The target is an ADF-H domain-containing protein from Chytridiomycetes: MIYMLKHSRKAKSNAALILKIDIQSLTVIKDQFFDDAALADIAEELPDSTPRFLVVSYEMKHRDGRISYPLVGIYYNPTGSSTNNRMLYASTSSHLFQKADITGKVFDVTDPEELTDEWMIQKLEASLTRP

The starting binder is a nanobody, numbered sequentially along its chain: QVQLAESGGGLVQAGGSLRLSCAASGRDSDLDMMGWFRQAPGKERDFVAGIIGLVGVPYYADSVKGRFTITRDNYKNTLYLQMDSLKPEDTAVYYCKGVSLASLGSLGIEVWGQGTLVTVSS

Predicted starting complex, target first:
């Protein structure tokens, strides 16, 4: 799934992979995959009280007319999460995104309503203007 | 390639203790998760205990909570399972599992040990 997001041709819109930790099998597994979705549709699938990892191929339309598809990592950590879940996902987050080779574009989200195009563009623009 | 080798199984009386070891060796032995599973005769392989992440947060199945302790020595690259207050129902082949998250797009790379038999007599 991450390989497909990195190397596959993209549709004309966003693609996203939602991941969760499965303790019973001791693995990170796919929770859901979106091949063509608005950020709001992706946000609707986020649980109220359990963390998730997200990998998003975002269709970014630049002011000069260029279109790019940056790969973005999101650590979703809602305020309703238990302490154990917060520790579990936090201890895995940096290692997971580092191994997925997502550098400089990993952002935290605590409320699904934060996941908007305006927010994403602001975060990505701030990331691109550093150095 | 990562290889896992379990040791420490054996026969013990109920109420006794055993310590299992699982040594990780080979290429890319930097595993993101490690754990123990067990399979009793005629049953499915069940989760026993795991250590997840860089900090090494331990998790336990309810049936072993308070009796078993999982630890990981990152320097020796070895996973341990201290089993105390053993019961006959703990009798099983115990397997070590390791997972590397490097291939999340296609499934994580998993590796299993060969298993070590634990027999708890009444």
């Amino acid at each position: 799934m991450i390989y497909m997001l990195k190397h596959s041709r993209k549709a004309k819109s966003n693609a996203a992979l939602i991941l969760k930790i499965d303790i019973q099998s001791l693995t990170v597994i796919k929770d859901q995959f979106f091949d063509d979705a608005a950020l709001a549709d992706i946000a609707e699938e986020l649980p109220d009280s359990t963390p998730r990892f997200l990998v998003v191929s975002y269709e970014m339309k630049h002011r000069d007319g260029r279109i790019s598809y940056p790969l973005v990592g999101i650590y979703y950590n809602p305020t309703g999460s238990s302490t154990n879940n917060r520790m579990l996902y936090a201890s895995t987050s940096s290692h997971l995104f580092q191994k997925a080779d997502i550098t400089g574009k990993v952002f935290d989200v605590t409320d699904p309503e934060e996941l908007t195009d305006e927010w994403m563009i602001q975060k990505l623009e701030a990331s691109l203007t550093r150095p | 390639q990562v290889q896992l080798a379990e040791s420490g199984g054996g026969l013990v009386q109920a109420g006794g203790s055993l310590r299992l070891s699982c040594a990780a060796s080979g290429r890319d032995s930097d595993l993101d998760m490690m754990g123990w599973f067990r399979q009793a005769p005629g049953k499915e392989r069940d989760f026993v205990a795991g250590i997840i992440g860089l900090v090494g947060v331990p998790y336990y199945a309810d049936s072993v909570k308070g009796r078993f302790t999982i630890t990981r020595d990152n320097y020796k690259n070895t996973l341990y399972l201290q089993m105390d207050s053993l019961k006959p129902e703990d009798t099983a082949v115990y397997y070590c599992k390791g997972v590397s998250l490097a291939s999340l797009g296609s499934l994580g790379i998993e590796v299993w040990g060969q298993g070590t038999l634990v027999t708890v007599s009444s």

Every structure and binding effect here is a computational prediction, with no experimental measurement behind it.

We begin by changing the binder's Asp32 to Ser in CDR1 and Gly105 to Asn in CDR3. Asp32 hydrogen-bonds to the target's His95 and forms a salt bridge with its Lys99, while Gly105 makes a backbone hydrogen bond with the target's Met1. The thing to know about this pair is that it leaves the predicted interaction much as it was. Ser32 rests against His95, and Asn105 grazes the target's Tyr3. The old polar links may be dispensable, or offset by new packing from the binder's Val57 and Leu107. The starting sequence remains our working design.

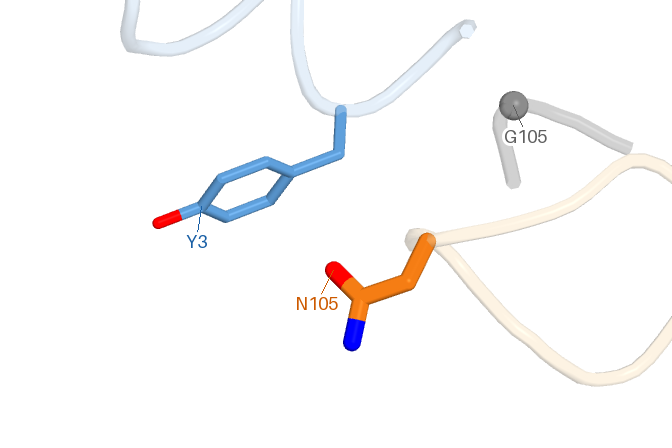
Gly105 to Asn near the target's Tyr3, with the old binder overlaid on the new pose and the old residue gray, the new orange and the target blue. Throughout, dashed lines are the polar contacts of just the one model drawn; the description keeps to bonds found in a majority of the models.

Round two changes Asp30 to Asn and Leu104 to Gly. Asp30 has a backbone hydrogen bond to the target's Lys99, and Leu104 lies against its Val28. The result is likely on par with the working design, which we keep. Both new residues only skim the target, but the binder's Leu107 picks up target Ile29, perhaps compensating.

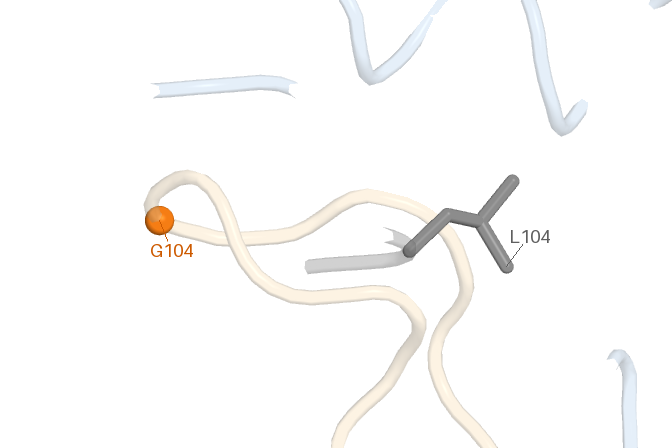
Leu104 to Gly, with the old binder overlaid on the new pose and no target residue close enough to draw.

Next come Gly53 to Phe and Tyr59 to Phe in CDR2, with Leu101 to Ser and Ser106 to Pro in CDR3. On the target, Gly53 brushes Ser91 and Thr92, Tyr59 meets Ile23 and Leu88, and Leu101 meets Leu96; Ser106 has no lasting contact. In the prediction, this set seems to diminish affinity, so we discard it. No reliable pose emerges. Crowding at 53 or lost hydrophobic contact at 101 could be responsible, but we cannot separate them.

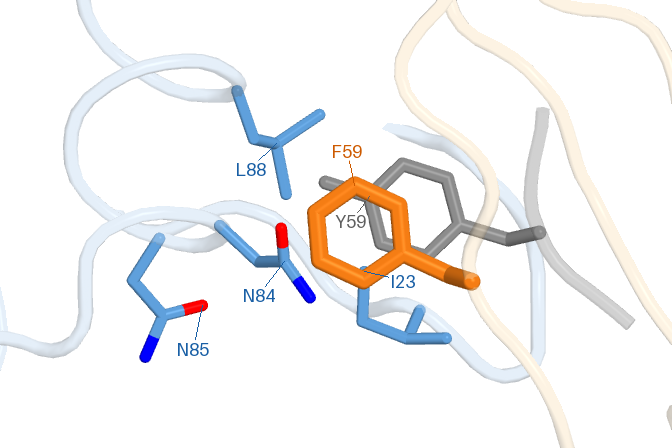
Tyr59 to Phe, with the target's Ile23, Asn84, Asn85 and Leu88.

Round four takes Met33 to Gln in CDR1 and Lys97 to His in CDR3. Met33 lies along the target's strand at Leu26, Thr27 and Val28, and Lys97 hydrogen-bonds to the backbone of its Ser25. The pair is expected to weaken binding greatly, and we drop it. The variant cannot be placed with confidence. Glutamine may be too polar for that surface, and histidine too short to reach the backbone.

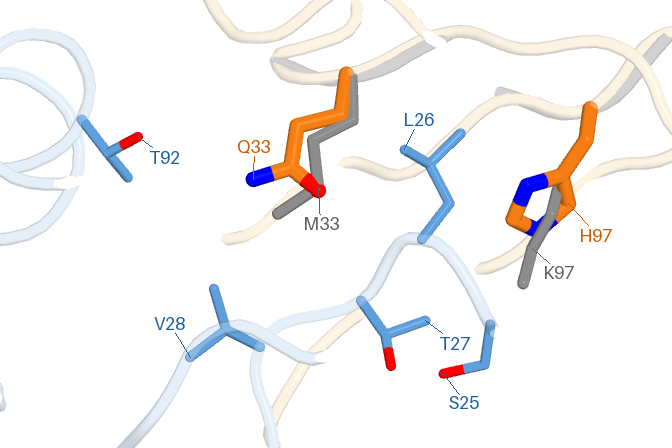
Met33 to Gln and Lys97 to His, overlaid on the earlier pose beside target residues Ser25 to Val28.

Now Tyr59 to Phe returns, with Ala102 to Val. Tyr59 sits against the target's Ile23 and Leu88, and Ala102 just reaches its Lys99. Predicted affinity stands about level with the working design, which stays. Phe59 keeps Leu88, and Val102 remains marginal. The tyrosine's hydroxyl therefore looks dispensable, and its removal is unlikely to explain round three.

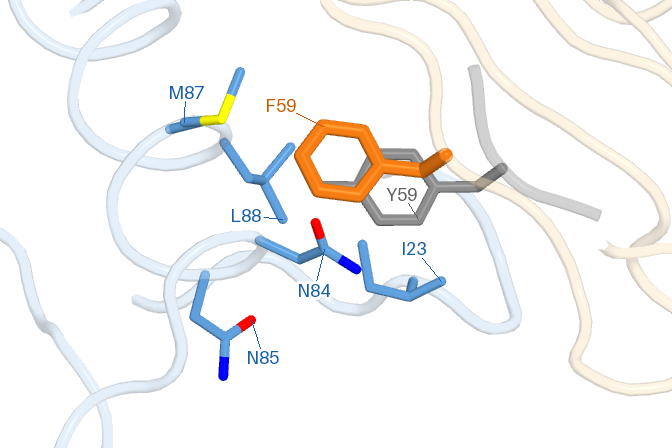
Tyr59 to Phe among the target's Ile23, Met87 and Leu88.

Round six tests Asp30 to Asn alone, at the residue whose backbone bonds to the target's Lys99. As far as modelled binding goes, it is neutral, and we do not adopt it. Asn30 has no persistent contact, suggesting that neither the charge nor that bond matters much.

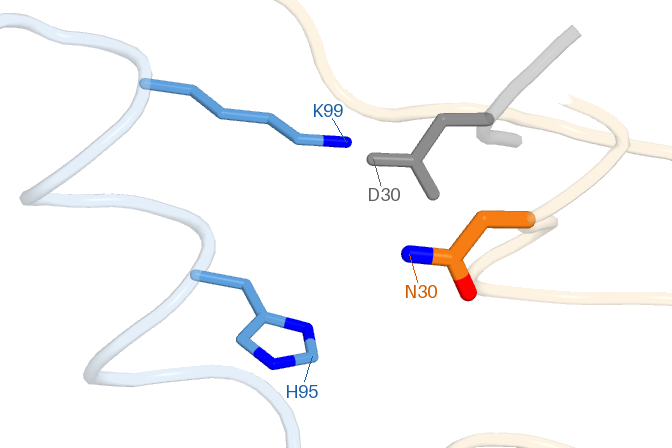
Asp30 to Asn, with the target's His95 and Lys99.

In round seven, Leu101 goes to Phe and Leu104 to His. These CDR3 leucines touch the target's Leu96 and Val28, respectively. The thing to know here is that the predicted interaction strengthens, and this becomes the working design. Phe101 spans the target's Val28, Thr92, Leu96 and Lys99, and both its backbone and the binder's Ser100 hydrogen-bond to Lys99. His104 finds no stable partner. The larger ring, filling space between strand and helix, is the likelier cause, although the substitutions come together.

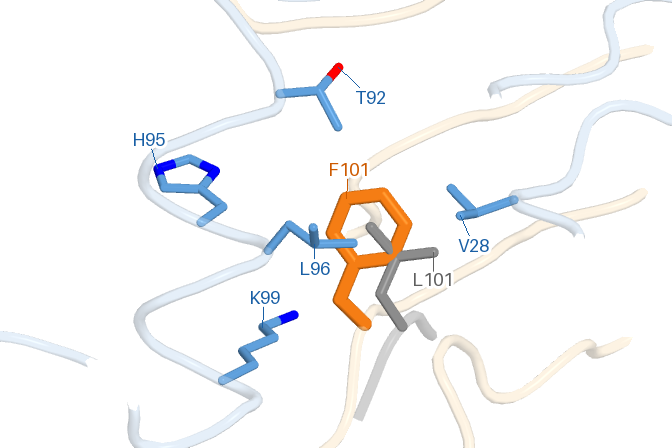
Leu101 to Phe, with the target's Val28, Thr92, His95, Leu96 and Lys99.

Then we change Gly108 to Val, at a CDR3 position with no regular target contact. This gives what is likely a far better binder, and we carry it forward. Val108 only lightly touches the target's Thr27 and Val28, while the binder's Asp32 and Ser100 lose their salt bridge and hydrogen bond to target Lys99. The contacts do not explain so large a gain. Possibly, replacing a flexible glycine with a branched residue steadies the loop.

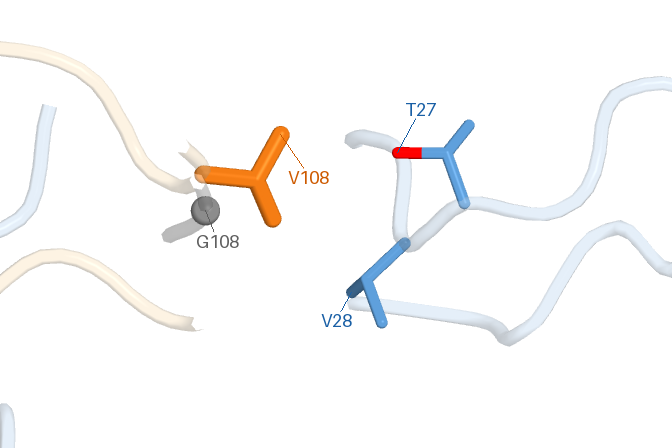
Gly108 to Val beside the target's Thr27 and Val28.

Round nine changes His104, which now grazes the target's Tyr3, to Arg. The substitution seems to leave predicted affinity intact, so histidine stays. Arg104 does hydrogen-bond to Tyr3, but such a bond may do little more than replace one with water.

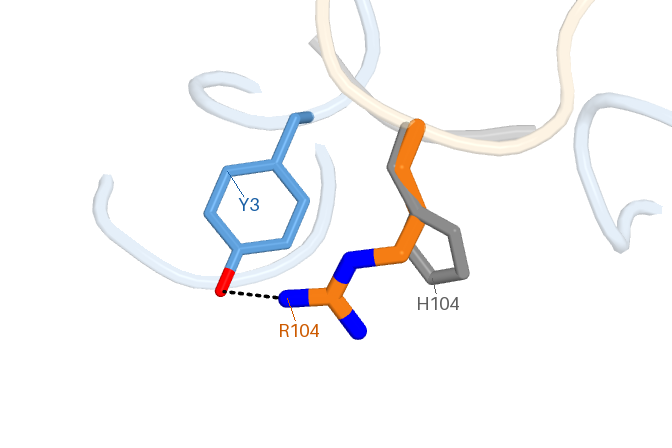
His104 to Arg beside the target's Tyr3.

Round ten combines Asp32 to Pro, Gly53 to Leu, Ala102 to Pro and Leu107 to Ser. Asp32 bonds to the target's His95, Gly53 brushes its Ser91 and Thr92, and Ala102 brushes its Lys99. Leu107 nestles among target Ile2, Leu19, Val28 and Ile29. The combination is expected to weaken binding severely and is set aside. There is no dependable pose. Serine would leave that hydrophobic patch uncovered, though the prolines could distort their loops and Leu53 could crowd the helix.

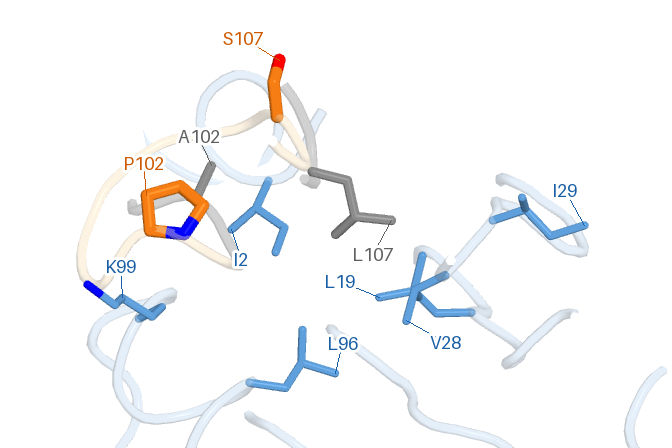
Leu107 to Ser and Ala102 to Pro, overlaid on the earlier pose near the target's Ile2, Leu19, Val28, Ile29 and Lys99.

Next is Phe101 to His, by itself. The phenylalanine is surrounded by the target's Val28, Thr92, His95, Leu96 and Lys99. Computed affinity falls far below that of the working design, so we keep Phe101. The variant has no convincing pose, and here we can blame a single substitution. A ring alone is apparently not enough: histidine is smaller and polar, and probably costly to bury against valine and leucine.

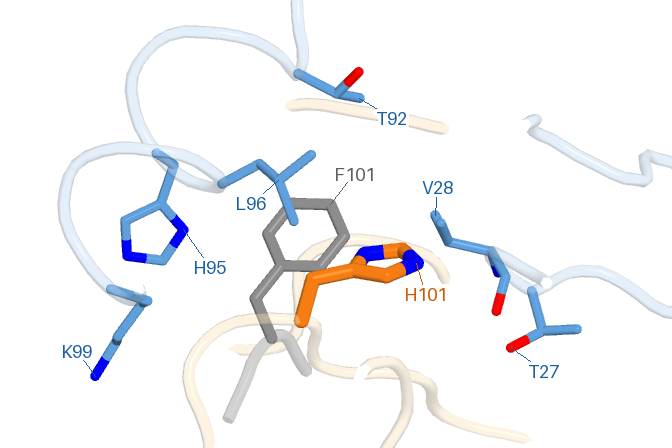
Phe101 to His, overlaid on the earlier pose among the target's Val28, Thr92, His95, Leu96 and Lys99.

Round twelve brings Asp30 to Asn, Pro58 to Ile, Ser103 to Gly and His104 to Leu. In the working design, Asp30 and CDR2's Pro58 have no lasting target contact, while Ser103 and His104 skim the target's Lys99 and Tyr3, respectively. As far as predicted binding goes, the set is beneficial, and all of it enters the working design. Leu104 now settles against the target's Ile2, Val55 and Ala100, a different site from the one it began in. Gly103 makes only glancing contacts, Asn30 and Ile58 make no steady ones, and the binder's Val57 gains target Met87. Glycine may let the loop turn so that leucine reaches this hydrophobic patch, but no substitution can be credited alone.

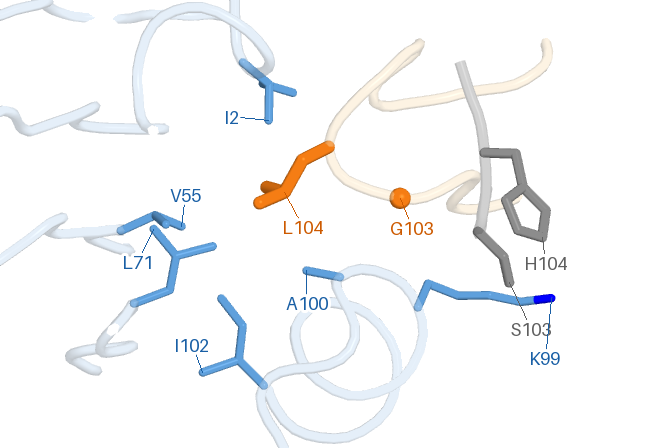
His104 to Leu and Ser103 to Gly, with the old binder overlaid on the new pose near the target's Ile2, Val55, Lys99 and Ala100.

Now the binder's own Val55, in CDR2 against the target's Ser91, goes to Leu. The thing to know about this substitution is that it leaves the modelled interaction essentially alone, so valine stays. Leu55 adds contact with target Met87, and the binder's Leu54 forms a backbone hydrogen bond with Ser91. Extra contacts evidently need not bring a predicted gain.

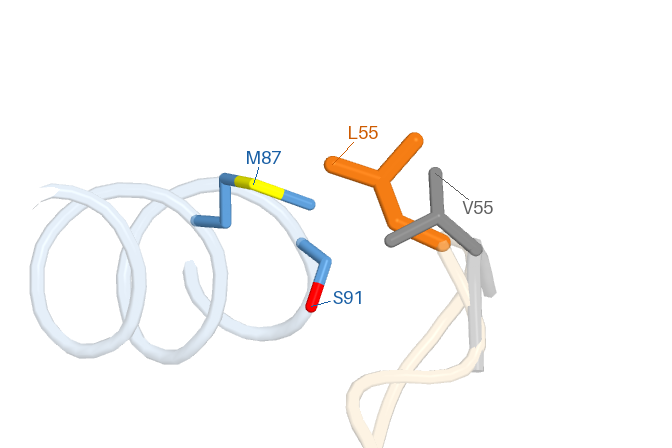
The binder's Val55 to Leu, with the target's Met87 and Ser91.

Round fourteen changes Asp32 to Leu, Met33 to His, Met34 to Gly and Gly105 to Trp. On the target, Asp32 bonds to His95, Met33 covers Ile21, Leu26 and Thr27, Met34 grazes Leu26, and Gly105 grazes Ile2. This is likely a much poorer binder, and we leave it behind. Its placement is uncertain. As in round four, a polar residue replaces Met33, but removing the usually buried Met34 side chain could also unsettle the nanobody's fold.

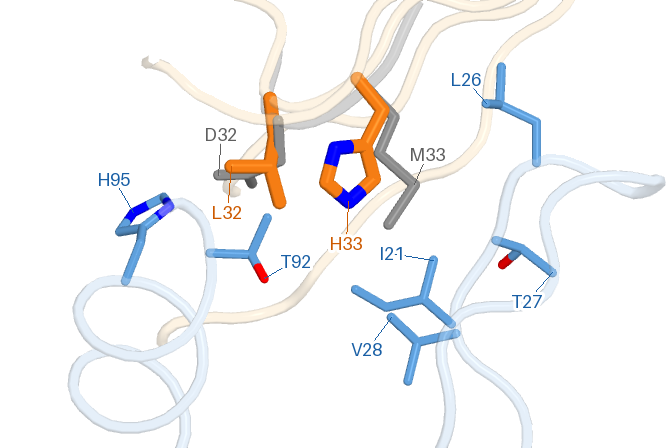
Met33 to His and Asp32 to Leu, overlaid on the earlier pose near the target's Ile21, Leu26, Thr27 and His95.

Then come Ile52 to Asn, Tyr59 to Leu, Lys97 to Arg and Gly105 to Phe. Ile52 and Tyr59 share the target's Leu88 and also touch its Leu26 and Ile23, respectively. Lys97 bonds to the target backbone at Ser25 and Leu26, and Gly105 brushes target Ile2. The set seems to diminish predicted affinity sharply and is not kept. No trustworthy pose is found. Asparagine between leucines is a plausible liability, as is altering Lys97 or adding bulk at 105.

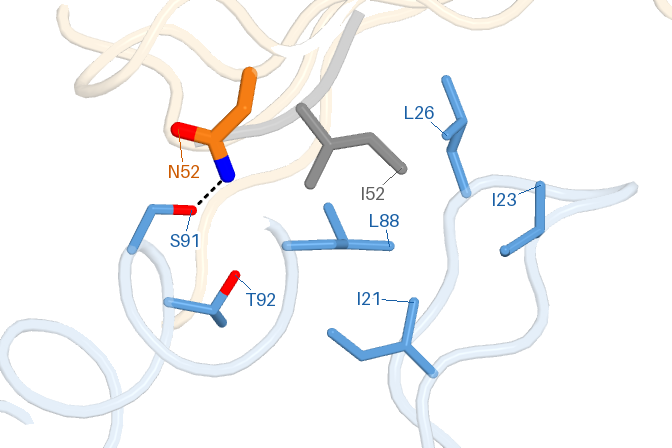
Ile52 to Asn, with the target's Ile21, Ile23, Leu26 and Leu88.

Round sixteen takes Tyr59 to Phe, Phe101 to Met, Leu104 to Gln and Gly105 to Asn. On the target, Tyr59 meets Ile23 and Leu88, Phe101 fills the site between Val28 and the Thr92 to Lys99 stretch, Leu104 meets Ile2, Val55 and Ala100, and Gly105 skims Ile2. These substitutions are expected to weaken binding, so the working design stands. Phe59 keeps its partners, and Asn105 hardly engages. Met101 loses Thr92, while Gln104 gives up the target's Ile2 and Val55 despite gaining a backbone bond to its Tyr3. Since Phe59 and Asn105 each appeared in neutral rounds, thinner hydrophobic packing at 101 and 104 is the likelier cause.

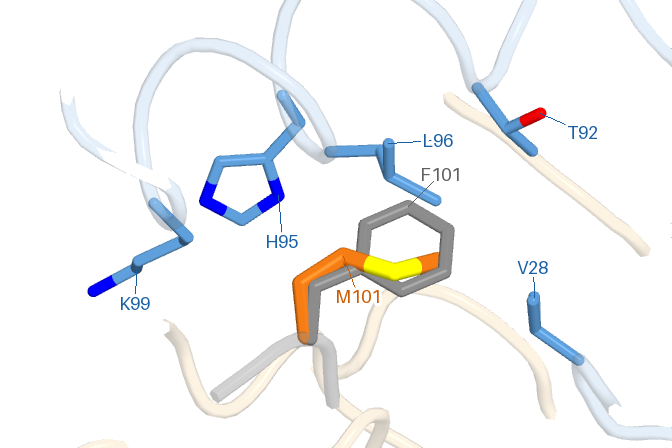
Phe101 to Met, with the target's Val28, Thr92, His95, Leu96 and Lys99.

In round seventeen, Asp32 goes to Leu and Leu107 to His. Asp32 bonds to the target's His95, and Leu107 occupies its Ile2, Leu19, Val28 and Ile29 patch. Predicted affinity stands far below that of the working design, and we reject the pair. Leu32 lies against target Thr92 and His95, which the binder's Phe101 no longer contacts, and His107 leaves its patch to graze target Met1. A new salt bridge from the binder's Asp28 to target Lys99 does not make up the loss. Both the vacated patch and the disturbance of Phe101 may contribute.

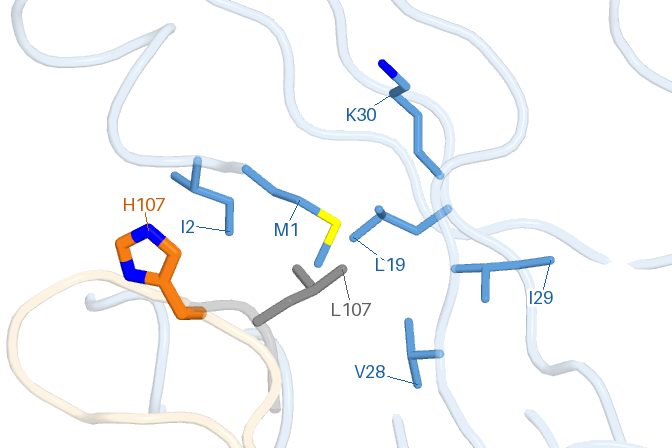
Leu107 to His, with the target's Met1, Ile2, Leu19, Val28 and Ile29.

The best design overall is the one from round twelve: QVQLAESGGGLVQAGGSLRLSCAASGRDSNLDMMGWFRQAPGKERDFVAGIIGLVGVIYYADSVKGRFTITRDNYKNTLYLQMDSLKPEDTAVYYCKGVSFAGLGSLVIEVWGQGTLVTVSS

It carries Asp30 to Asn, Pro58 to Ile, Leu101 to Phe, Ser103 to Gly and Gly108 to Val, with position 104 back at leucine. It is predicted to bind far better than the start, with a confidently modelled interface.

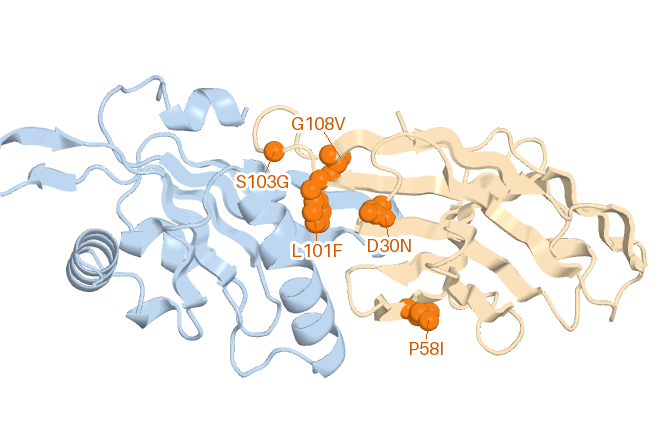
The whole final complex, with the target pale blue, the binder pale orange and side chains that differ from the start as orange spheres.

So what does this target want? The predictions favor hydrophobic coverage by CDR3: phenylalanine at 101 between the target's Val28 and Leu96, leucine at 104 against its Ile2, Val55 and Ala100, and leucine at 107 among its Ile2, Leu19, Val28 and Ile29. They favor valine over glycine at 108. Positions 101 and 108 have the firmest evidence, from single substitutions.

The predictions also support keeping the nonpolar Met33 and Ile52 around the target's Leu26, and an aromatic ring at 59 by its Leu88, though these were only varied alongside other changes. The framework's Phe37 and Phe47, never varied, cover the target's Ile23 to Leu26 stretch. Polar links come from the binder's Lys97 to the Ser25 and Leu26 backbone, Asp32 to His95, and Glu110 to Thr27.

What the predictions disfavor most clearly is histidine at 101. More tentatively, they warn against polar residues at 33, 52 and 107, replacing Lys97, and bulky side chains at 53 or 105. Salt bridges to the target's Lys99 and extra hydrogen bonds at the rim appear to count for less than keeping its hydrophobic patches covered.